Q: What surface does this 81-residue minibinder cover on its target, an SCP2 sterol-binding domain-containing protein from an Anaerolineales bacterium?

Target: MAFFRTTKQLYVVVEQLFFRIMEEDARAGEAMASSRMLVHMQTTEPEGLIVINGRVQPVRFLFGVNESSPDLQVTLSGDALHQILLGELGLRQAMSLKQLQVKGPIFKMMLLLPLFQHTQRIYPTILREQGLR

Starting binder: MSKKLRDKMNDFIDFVLEQIYEHPEDFGGVRDVLLAFNDIKYVIMDLALEKDKKEVLEALEKNRKRLIKAYKEAMKELAKQ

A model of the two together, with the target as the first chain:
């Protein structure tokens, strides 16, 4: 059984996580906007689209809305995303195992680090608030 | 500096080095190399213990120079083709 049972559940969790990160570390948002990068995170099981728009200040997050041609398209399952956000699956490991597929200039994956730096600490709290842990 | 932090830094740096060697044309110049490096530095410095920060900064500076050198060499090789 996939960890996220519905696309709505996935979107709520990720939105709350990103919002909490931005509140706790303003530098994360500033770094994302400085990157000028737009990222599509395409998920499976459940199917979803998460857009991280660093081409605007402040950075904008969109859920289920397919806008603009991205600099990076990242494809992964909900379970792979869950493991990455827990810090249990590394970025490079996920790519090597083909659990994370990247289309676009791969070095730009490093430009996501400021947004994802604190997920291991914050994500479990978000899960508890949503009744998932 | 702890082994865990050193390994994390090296993993990030090696990732960028691999991209420099395999796809130097994906970078829009030294600026893109430095943009990636600066985000690595941000993460590594945030994790570093205060007592280790001088040592960590020295290691980061060495890696910054290493990345720039690798990129310039890769671009010279690309230009020969």
């Amino acid at each position: 059984m996939a960890f996220f049972r519905t696309t709505k559940q996935l979107y709520v969790v990720v939105e709350q996580l990103f919002f909490r990160i931005m509140e706790e570390d303003a530098r994360a948002g500033e770094a994302m906007a400085s990157s000028r990068m737009l990222v599509h995170m395409q998920t499976t099981e459940p199917e979803g689209l998460i857009v991280i728009n660093g081409r605007v200040q402040p950075v904008r997050f969109l859920f289920g809305v397919n806008e603009s041609s991205p600099d990076l398209q990242v494809t992964l399952s909900g379970d792979a995303l869950h493991q990455i956000l827990l810090g249990e699956l590394g970025l490079r490991q996920a790519m090597s195992l083909k659990q994370l597929q990247v289309k676009g200039p791969i070095f730009k994956m490093m430009l996501l680090l400021p947004l994802f730096q604190h997920t291991q600490r914050i994500y479990p709290t978000i899960l508890r608030e949503q009744g998932l842990r | 500096m702890s082994k865990k932090l050193r390994d994390k830094m090296n993993d990030f740096i090696d990732f960028v080095l691999e991209q420099i060697y395999e796809h130097p044309e994906d970078f829009g110049g030294v600026r893109d190399v430095l943009l990636a490096f600066n985000d690595i530095k941000y993460v590594i410095m945030d994790l570093a213990l205060e007592k280790d920060k001088k040592e960590v900064l020295e290691a980061l500076e060495k890696n910054r120079k290493r990345l720039i050198k690798a990129y310039k060499e890769a671009m010279k090789e690309l230009a020969k083709q």

A: A mostly helical, hydrophobic patch including Ile106, Phe107, Met110, Leu113 and Pro114, bordered by the target's polar Asp25, Arg92 and Gln117. The binder's first two helices and their connecting loop lie across it. All structures and binding outcomes here are computed, not measured.

Q: In the binder's first helix, Phe12 touches target Met110 and Leu113, and Val16 touches Met110. Is binding better after changing phenylalanine 12 to isoleucine and valine 16 to tyrosine, or not?

A: Not. It's predicted to be far worse. Ile12 hardly reaches either partner, Tyr16 meets target Phe107 instead, and binder Phe15 loses target Met109. Together, the substitutions probably loosen the central packing.

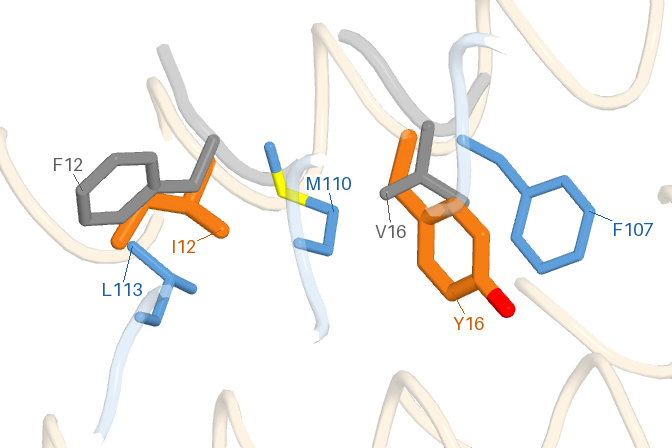
Phenylalanine 12 to isoleucine and valine 16 to tyrosine (old side chains gray, new orange), with target Phe107, Met110 and Leu113 (blue). These views use one predicted model apiece and draw its polar contacts as dashes; only those that persist from model to model count as bonds in the text.

Q: Binder Gln19 rests on target Ile106 and Phe107, and binder Asp39 on Leu111 and Pro114. Do glutamine 19 to tyrosine and aspartate 39 to valine make a weaker or stronger partner?

A: Much weaker, the prediction suggests. Tyr19 adds a hydrogen bond to target Ile106's backbone and Val39 reaches target Leu113, but binder Asp11 loses its bonds to target Arg92. Like charges also approach across the interface, and these costs may outweigh the gains.

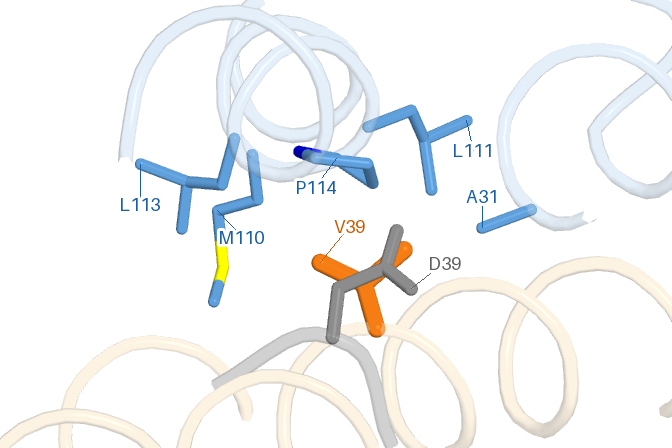
Aspartate 39 to valine, with target Leu111, Leu113 and Pro114.

Q: Binder Asp14 grazes target Arg92, and binder Asp46 hydrogen-bonds to target Gln117. With aspartate 14 to glutamine, aspartate 46 to glutamine and, beside target Ile106 and Phe107, glutamine 19 to phenylalanine, is this a worse binder than the best design so far?

A: Yes, far worse in the prediction. The binder shifts: Phe19 keeps only target Ile106, Gln46 moves to target Ser34, and Gln14 has no stable partner. Lost polar links to target Arg92 and Gln117 may contribute.

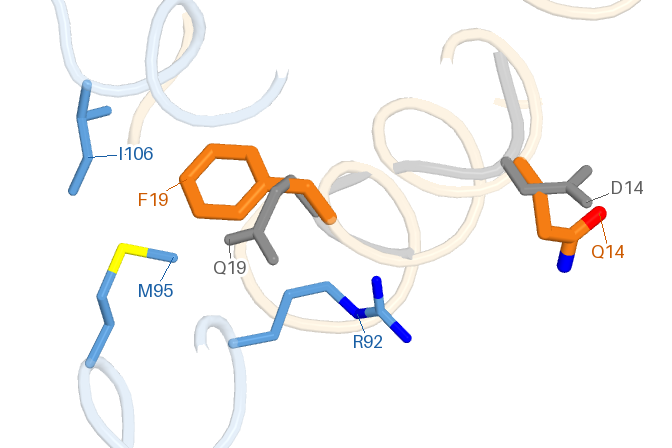
Glutamine 19 to phenylalanine and aspartate 14 to glutamine near target Arg92 and Ile106, with the old binder overlaid on the new pose.

Q: Binder Phe15 nestles among target Arg92, Met95, Ile106, Met109 and Met110, while the loop's Phe27 touches target Phe107. Do phenylalanine 15 to histidine, phenylalanine 27 to glycine and aspartate 39 to valine improve binding?

A: No, predicted binding is far worse, with no reliable placement to read contacts from. Histidine is more polar and glycine has no side chain, so hydrophobic coverage plausibly suffers.

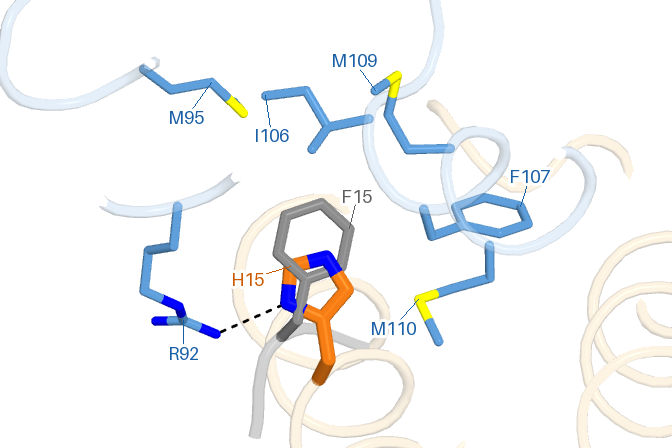
Phenylalanine 15 to histidine, with target Met95, Ile106 and Met110.

Q: Binder Glu18 forms a salt bridge with target Arg92, and binder Leu35 brushes target Leu111. Is the mutant with glutamate 18 to aspartate and leucine 35 to phenylalanine weaker or stronger?

A: Apparently neither, as modelled, so the starting design stays. The shorter Asp18 keeps the bridge and Phe35 remains marginal, which may explain the tolerance.

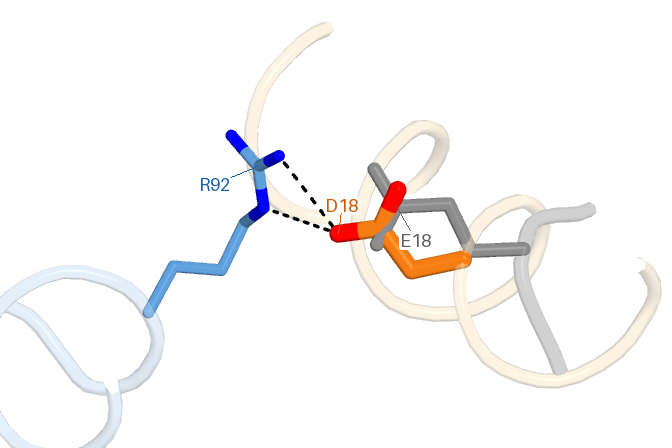
Glutamate 18 to aspartate, with target Arg92.

Q: Take phenylalanine 12 to tyrosine, against target Met110 and Leu113, plus leucine 47 to aspartate and arginine 66 to lysine, where neither original has a lasting target contact. Does binding suffer?

A: No, it's predicted to improve, and all three substitutions carry forward. Tyr12 keeps both partners, while Asp47 and the backbone of binder Val43 gain hydrogen bonds to target Gln117. Lys66 stays off the interface. The new bonds may help, though no substitution is tested alone.

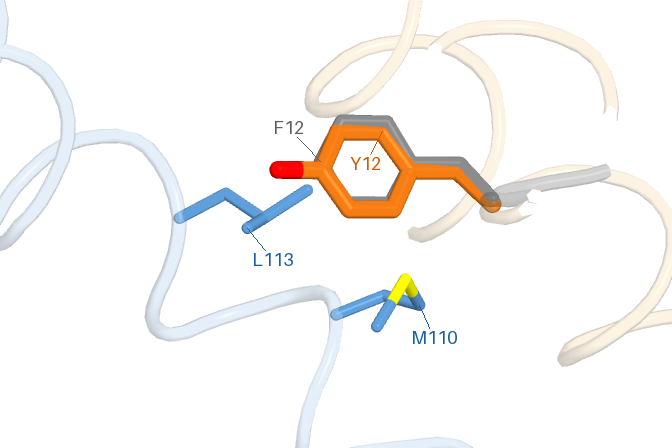
Phenylalanine 12 to tyrosine, with target Met110 and Leu113.

Q: The binder loop's Asp26 touches target Pro105 and Phe107, sharing the latter with binder Gln19. Is binding better after glutamine 19 to tyrosine and aspartate 26 to glutamate?

A: No, it's computed to be far worse than the best design so far. Tyr19 loses target Phe107 and Glu26 only skims that region, suggesting a looser fit around the ring.

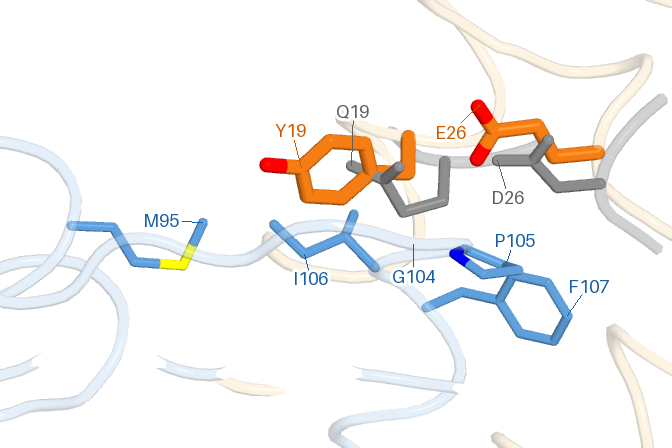
Glutamine 19 to tyrosine and aspartate 26 to glutamate, with target Pro105, Ile106 and Phe107.

Q: Binder Tyr42 hydrogen-bonds to target Asp25 and lies against Arg27 and Pro114. Does tyrosine 42 to threonine, with phenylalanine 15 to tyrosine and phenylalanine 27 to tryptophan over the hydrophobic patch, weaken or strengthen binding?

A: It greatly weakens predicted binding. No dependable arrangement emerges, so crowding by the larger rings and threonine's short reach are only possible explanations.

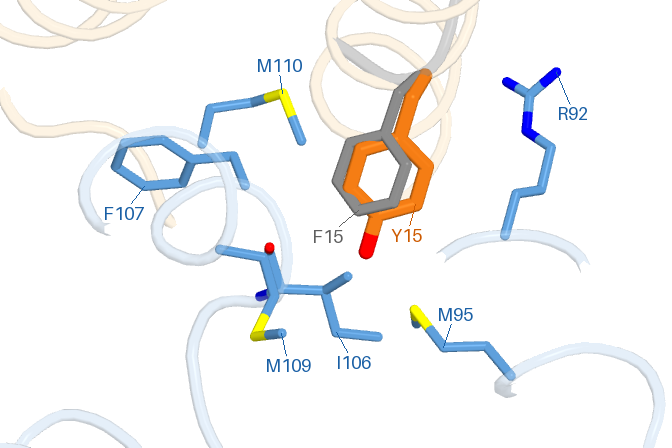
Phenylalanine 15 to tyrosine, overlaid on the earlier design's pose, with target Met95 and Met110.

Q: What about tyrosine 12 to phenylalanine, glutamate 18 to leucine and tyrosine 42 to arginine, whose originals touch target Met110, Arg92 and Asp25 respectively? Is that a worse binder?

A: Yes, far worse by prediction, and its position is uncertain. Phe12 is compatible with the starting interface, so suspicion falls more on removing the acid at 18 or the ring at 42.

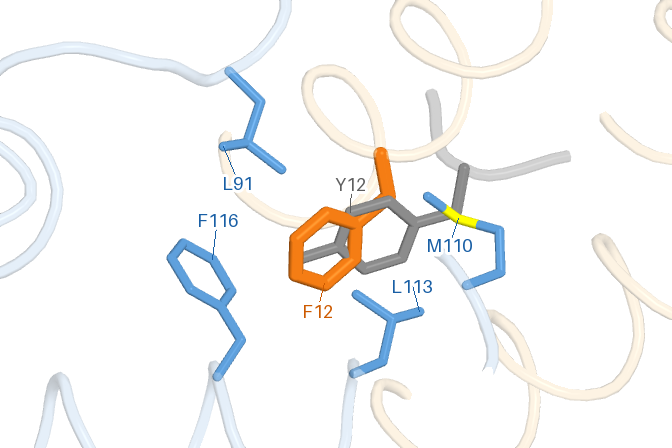
Tyrosine 12 to phenylalanine, with target Met110 and Leu113.

Q: Binder Tyr12 meets target Met110 and Leu113, Phe27 meets target Phe107, and Leu35 sits near target Leu111. Do tyrosine 12 to arginine, phenylalanine 27 to asparagine and leucine 35 to phenylalanine help, or not?

A: They don't. Expected binding is far worse, without a convincing placement. Charged or polar replacements for two aromatic rings probably suit this greasy surface poorly.

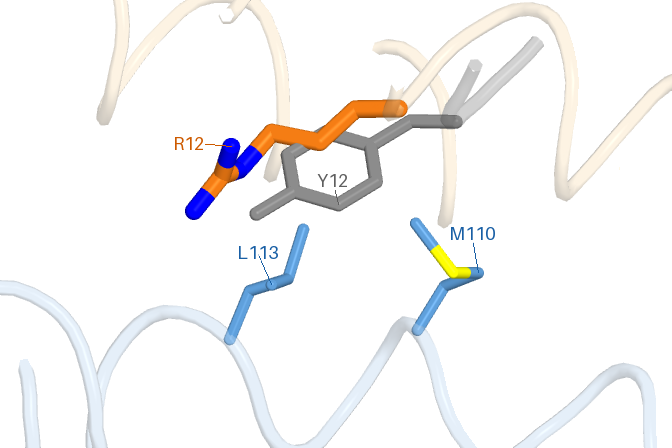
Tyrosine 12 to arginine, with target Met110 and Leu113.

Q: Binder Asp39 lies on target Leu111 and Pro114, while Ala74, in the binder's third helix, has no regular target partner. Do aspartate 39 to alanine and alanine 74 to valine make it weaker or stronger?

A: Stronger, according to the prediction, and both are kept. Ala39 holds the same contacts, plausibly without the cost of pressing a charge against nonpolar groups. Val74 stays off the target, though an indirect contribution remains possible.

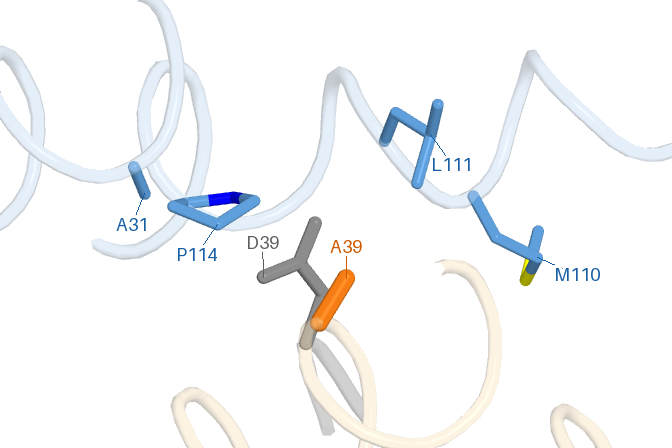
Aspartate 39 to alanine, with target Leu111 and Pro114.

Q: Binder Asp32 touches target Phe107, and binder Asp47 bonds to target Gln117. After aspartate 32 to glutamate and aspartate 47 to asparagine, is binding worse?

A: No, it's modelled as about the same, and neither is adopted. Both replacements preserve those contacts, which may suffice, although binder Val43 and Asp46 lose hydrogen bonds to target Gln117 and His118 respectively.

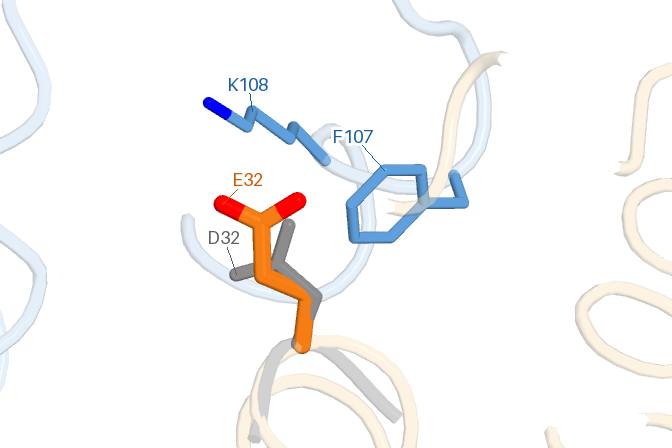
Aspartate 32 to glutamate, with target Phe107 and Lys108.

Q: Binder Asp11 pairs with target Arg92, and binder Ala36 lightly contacts target Phe107, Met110 and Leu111. Is binding better with aspartate 11 to tryptophan and alanine 36 to tryptophan?

A: No, the predicted result is far worse, with no trustworthy binding geometry. Tryptophan cannot form the salt bridge, and it may be too large for position 36.

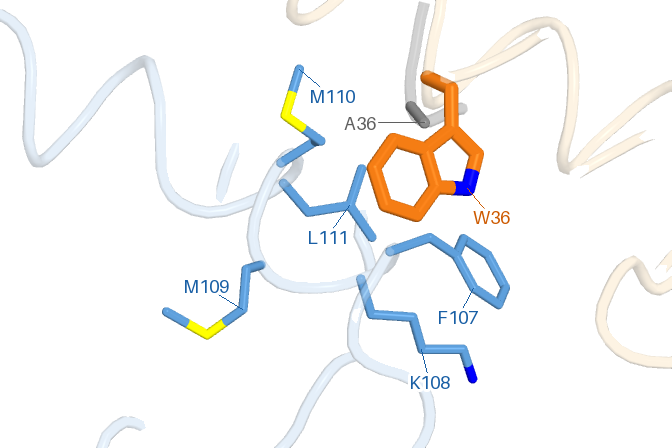
Alanine 36 to tryptophan, with target Phe107, Met110 and Leu111.

Q: Binder Phe15 and Ile40 share target Met110, while Ala39 covers target Leu111 and Pro114. Is the mutant with phenylalanine 15 to tryptophan, alanine 39 to valine and isoleucine 40 to tryptophan weaker or stronger?

A: Much weaker, as computed. Val39 and Trp40 reach target Leu113, but Trp15 loses target Met95 and Ile106. Binder Tyr12 loses its packing and Asp11 its salt bridge, so the added bulk seems to displace existing contacts.

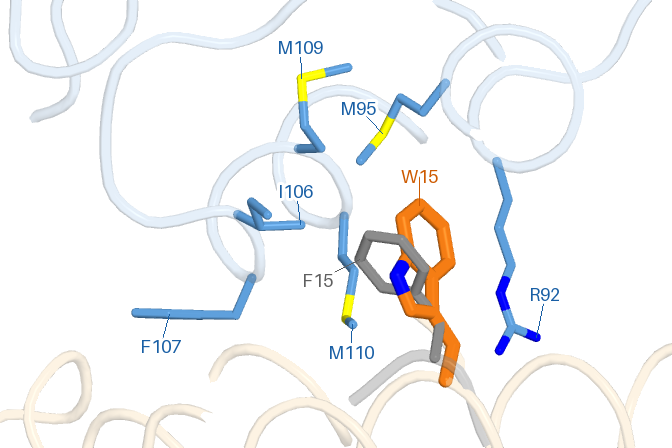
Phenylalanine 15 to tryptophan, with target Met95, Ile106 and Met110.

Q: Consider phenylalanine 15 to tyrosine among the target's methionines, aspartate 32 to valine at target Phe107, and tyrosine 42 to isoleucine at target Asp25. Does this bind worse than the best design so far?

A: Yes, by a large predicted margin. Val32 keeps its contact, but Tyr15 retains only target Arg92 and Met110, and Ile42 only target Pro114. Thinner contact on both helices is a likely cause.

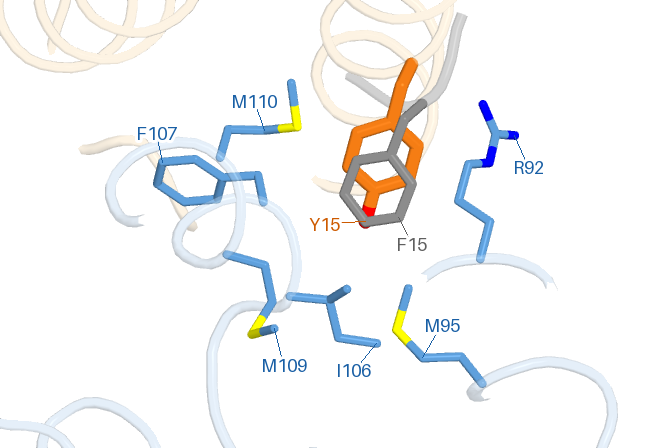
Phenylalanine 15 to tyrosine, with target Arg92, Met95 and Met110.

Q: Binder Tyr42 spans target Asp25, Arg27 and Pro114, and binder Val43 meets target Leu113 and Gln117. Is binding better after tyrosine 42 to methionine and valine 43 to leucine, or not?

A: Not. It's predicted to be worse. Met42 keeps only target Pro114, Leu43 loses target Leu113, and hydrogen bonds from binder positions 43 and 47 to target Gln117 disappear. The pair probably disturbs the polar border.

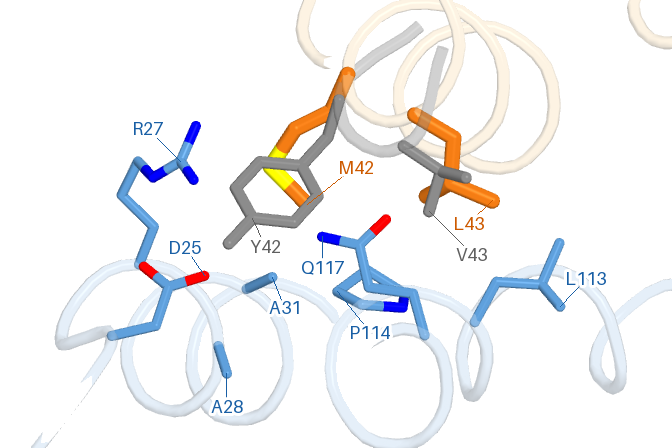
Tyrosine 42 to methionine and valine 43 to leucine, with target Asp25, Pro114 and Gln117.

Q: Which design is best overall?

A: The one combining phenylalanine 12 to tyrosine, aspartate 39 to alanine, leucine 47 to aspartate, arginine 66 to lysine and alanine 74 to valine. It is predicted to bind far better than the start, with a confidently modelled interface.

Final binder: MSKKLRDKMNDYIDFVLEQIYEHPEDFGGVRDVLLAFNAIKYVIMDDALEKDKKEVLEALEKNRKKLIKAYKEVMKELAKQ

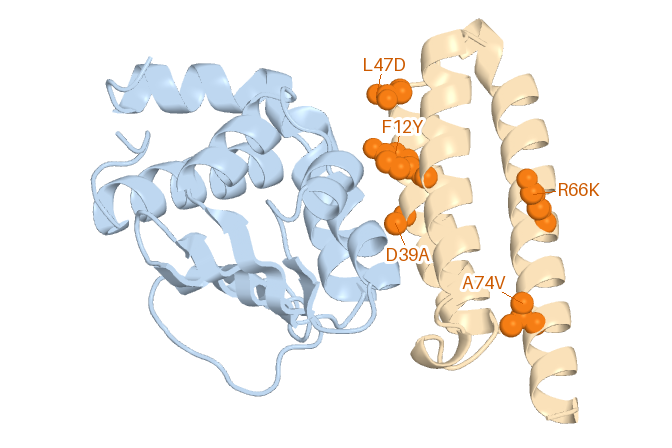
The final complex, with the target pale blue, the binder pale orange and substituted side chains as orange spheres.

Q: What does this target want from a binder?

A: The predictions favor aromatic rings at binder positions 12, 15 and 27 over the hydrophobic patch, particularly phenylalanine at 15, with Gln19 alongside and a small alanine at 39. Around the border, they favor acids at 11 and 18 for target Arg92, tyrosine at 42 for target Asp25, and Val43 plus hydrogen-bonding side chains at 46 and 47 for target Gln117.

They disfavor mutants that replace binder Phe15 or Tyr42, put rings at 19, or add bulk at 36 or 40. Every mutant with valine at 39 also fares poorly. Because the substitutions come in groups, each single-position preference remains an inference.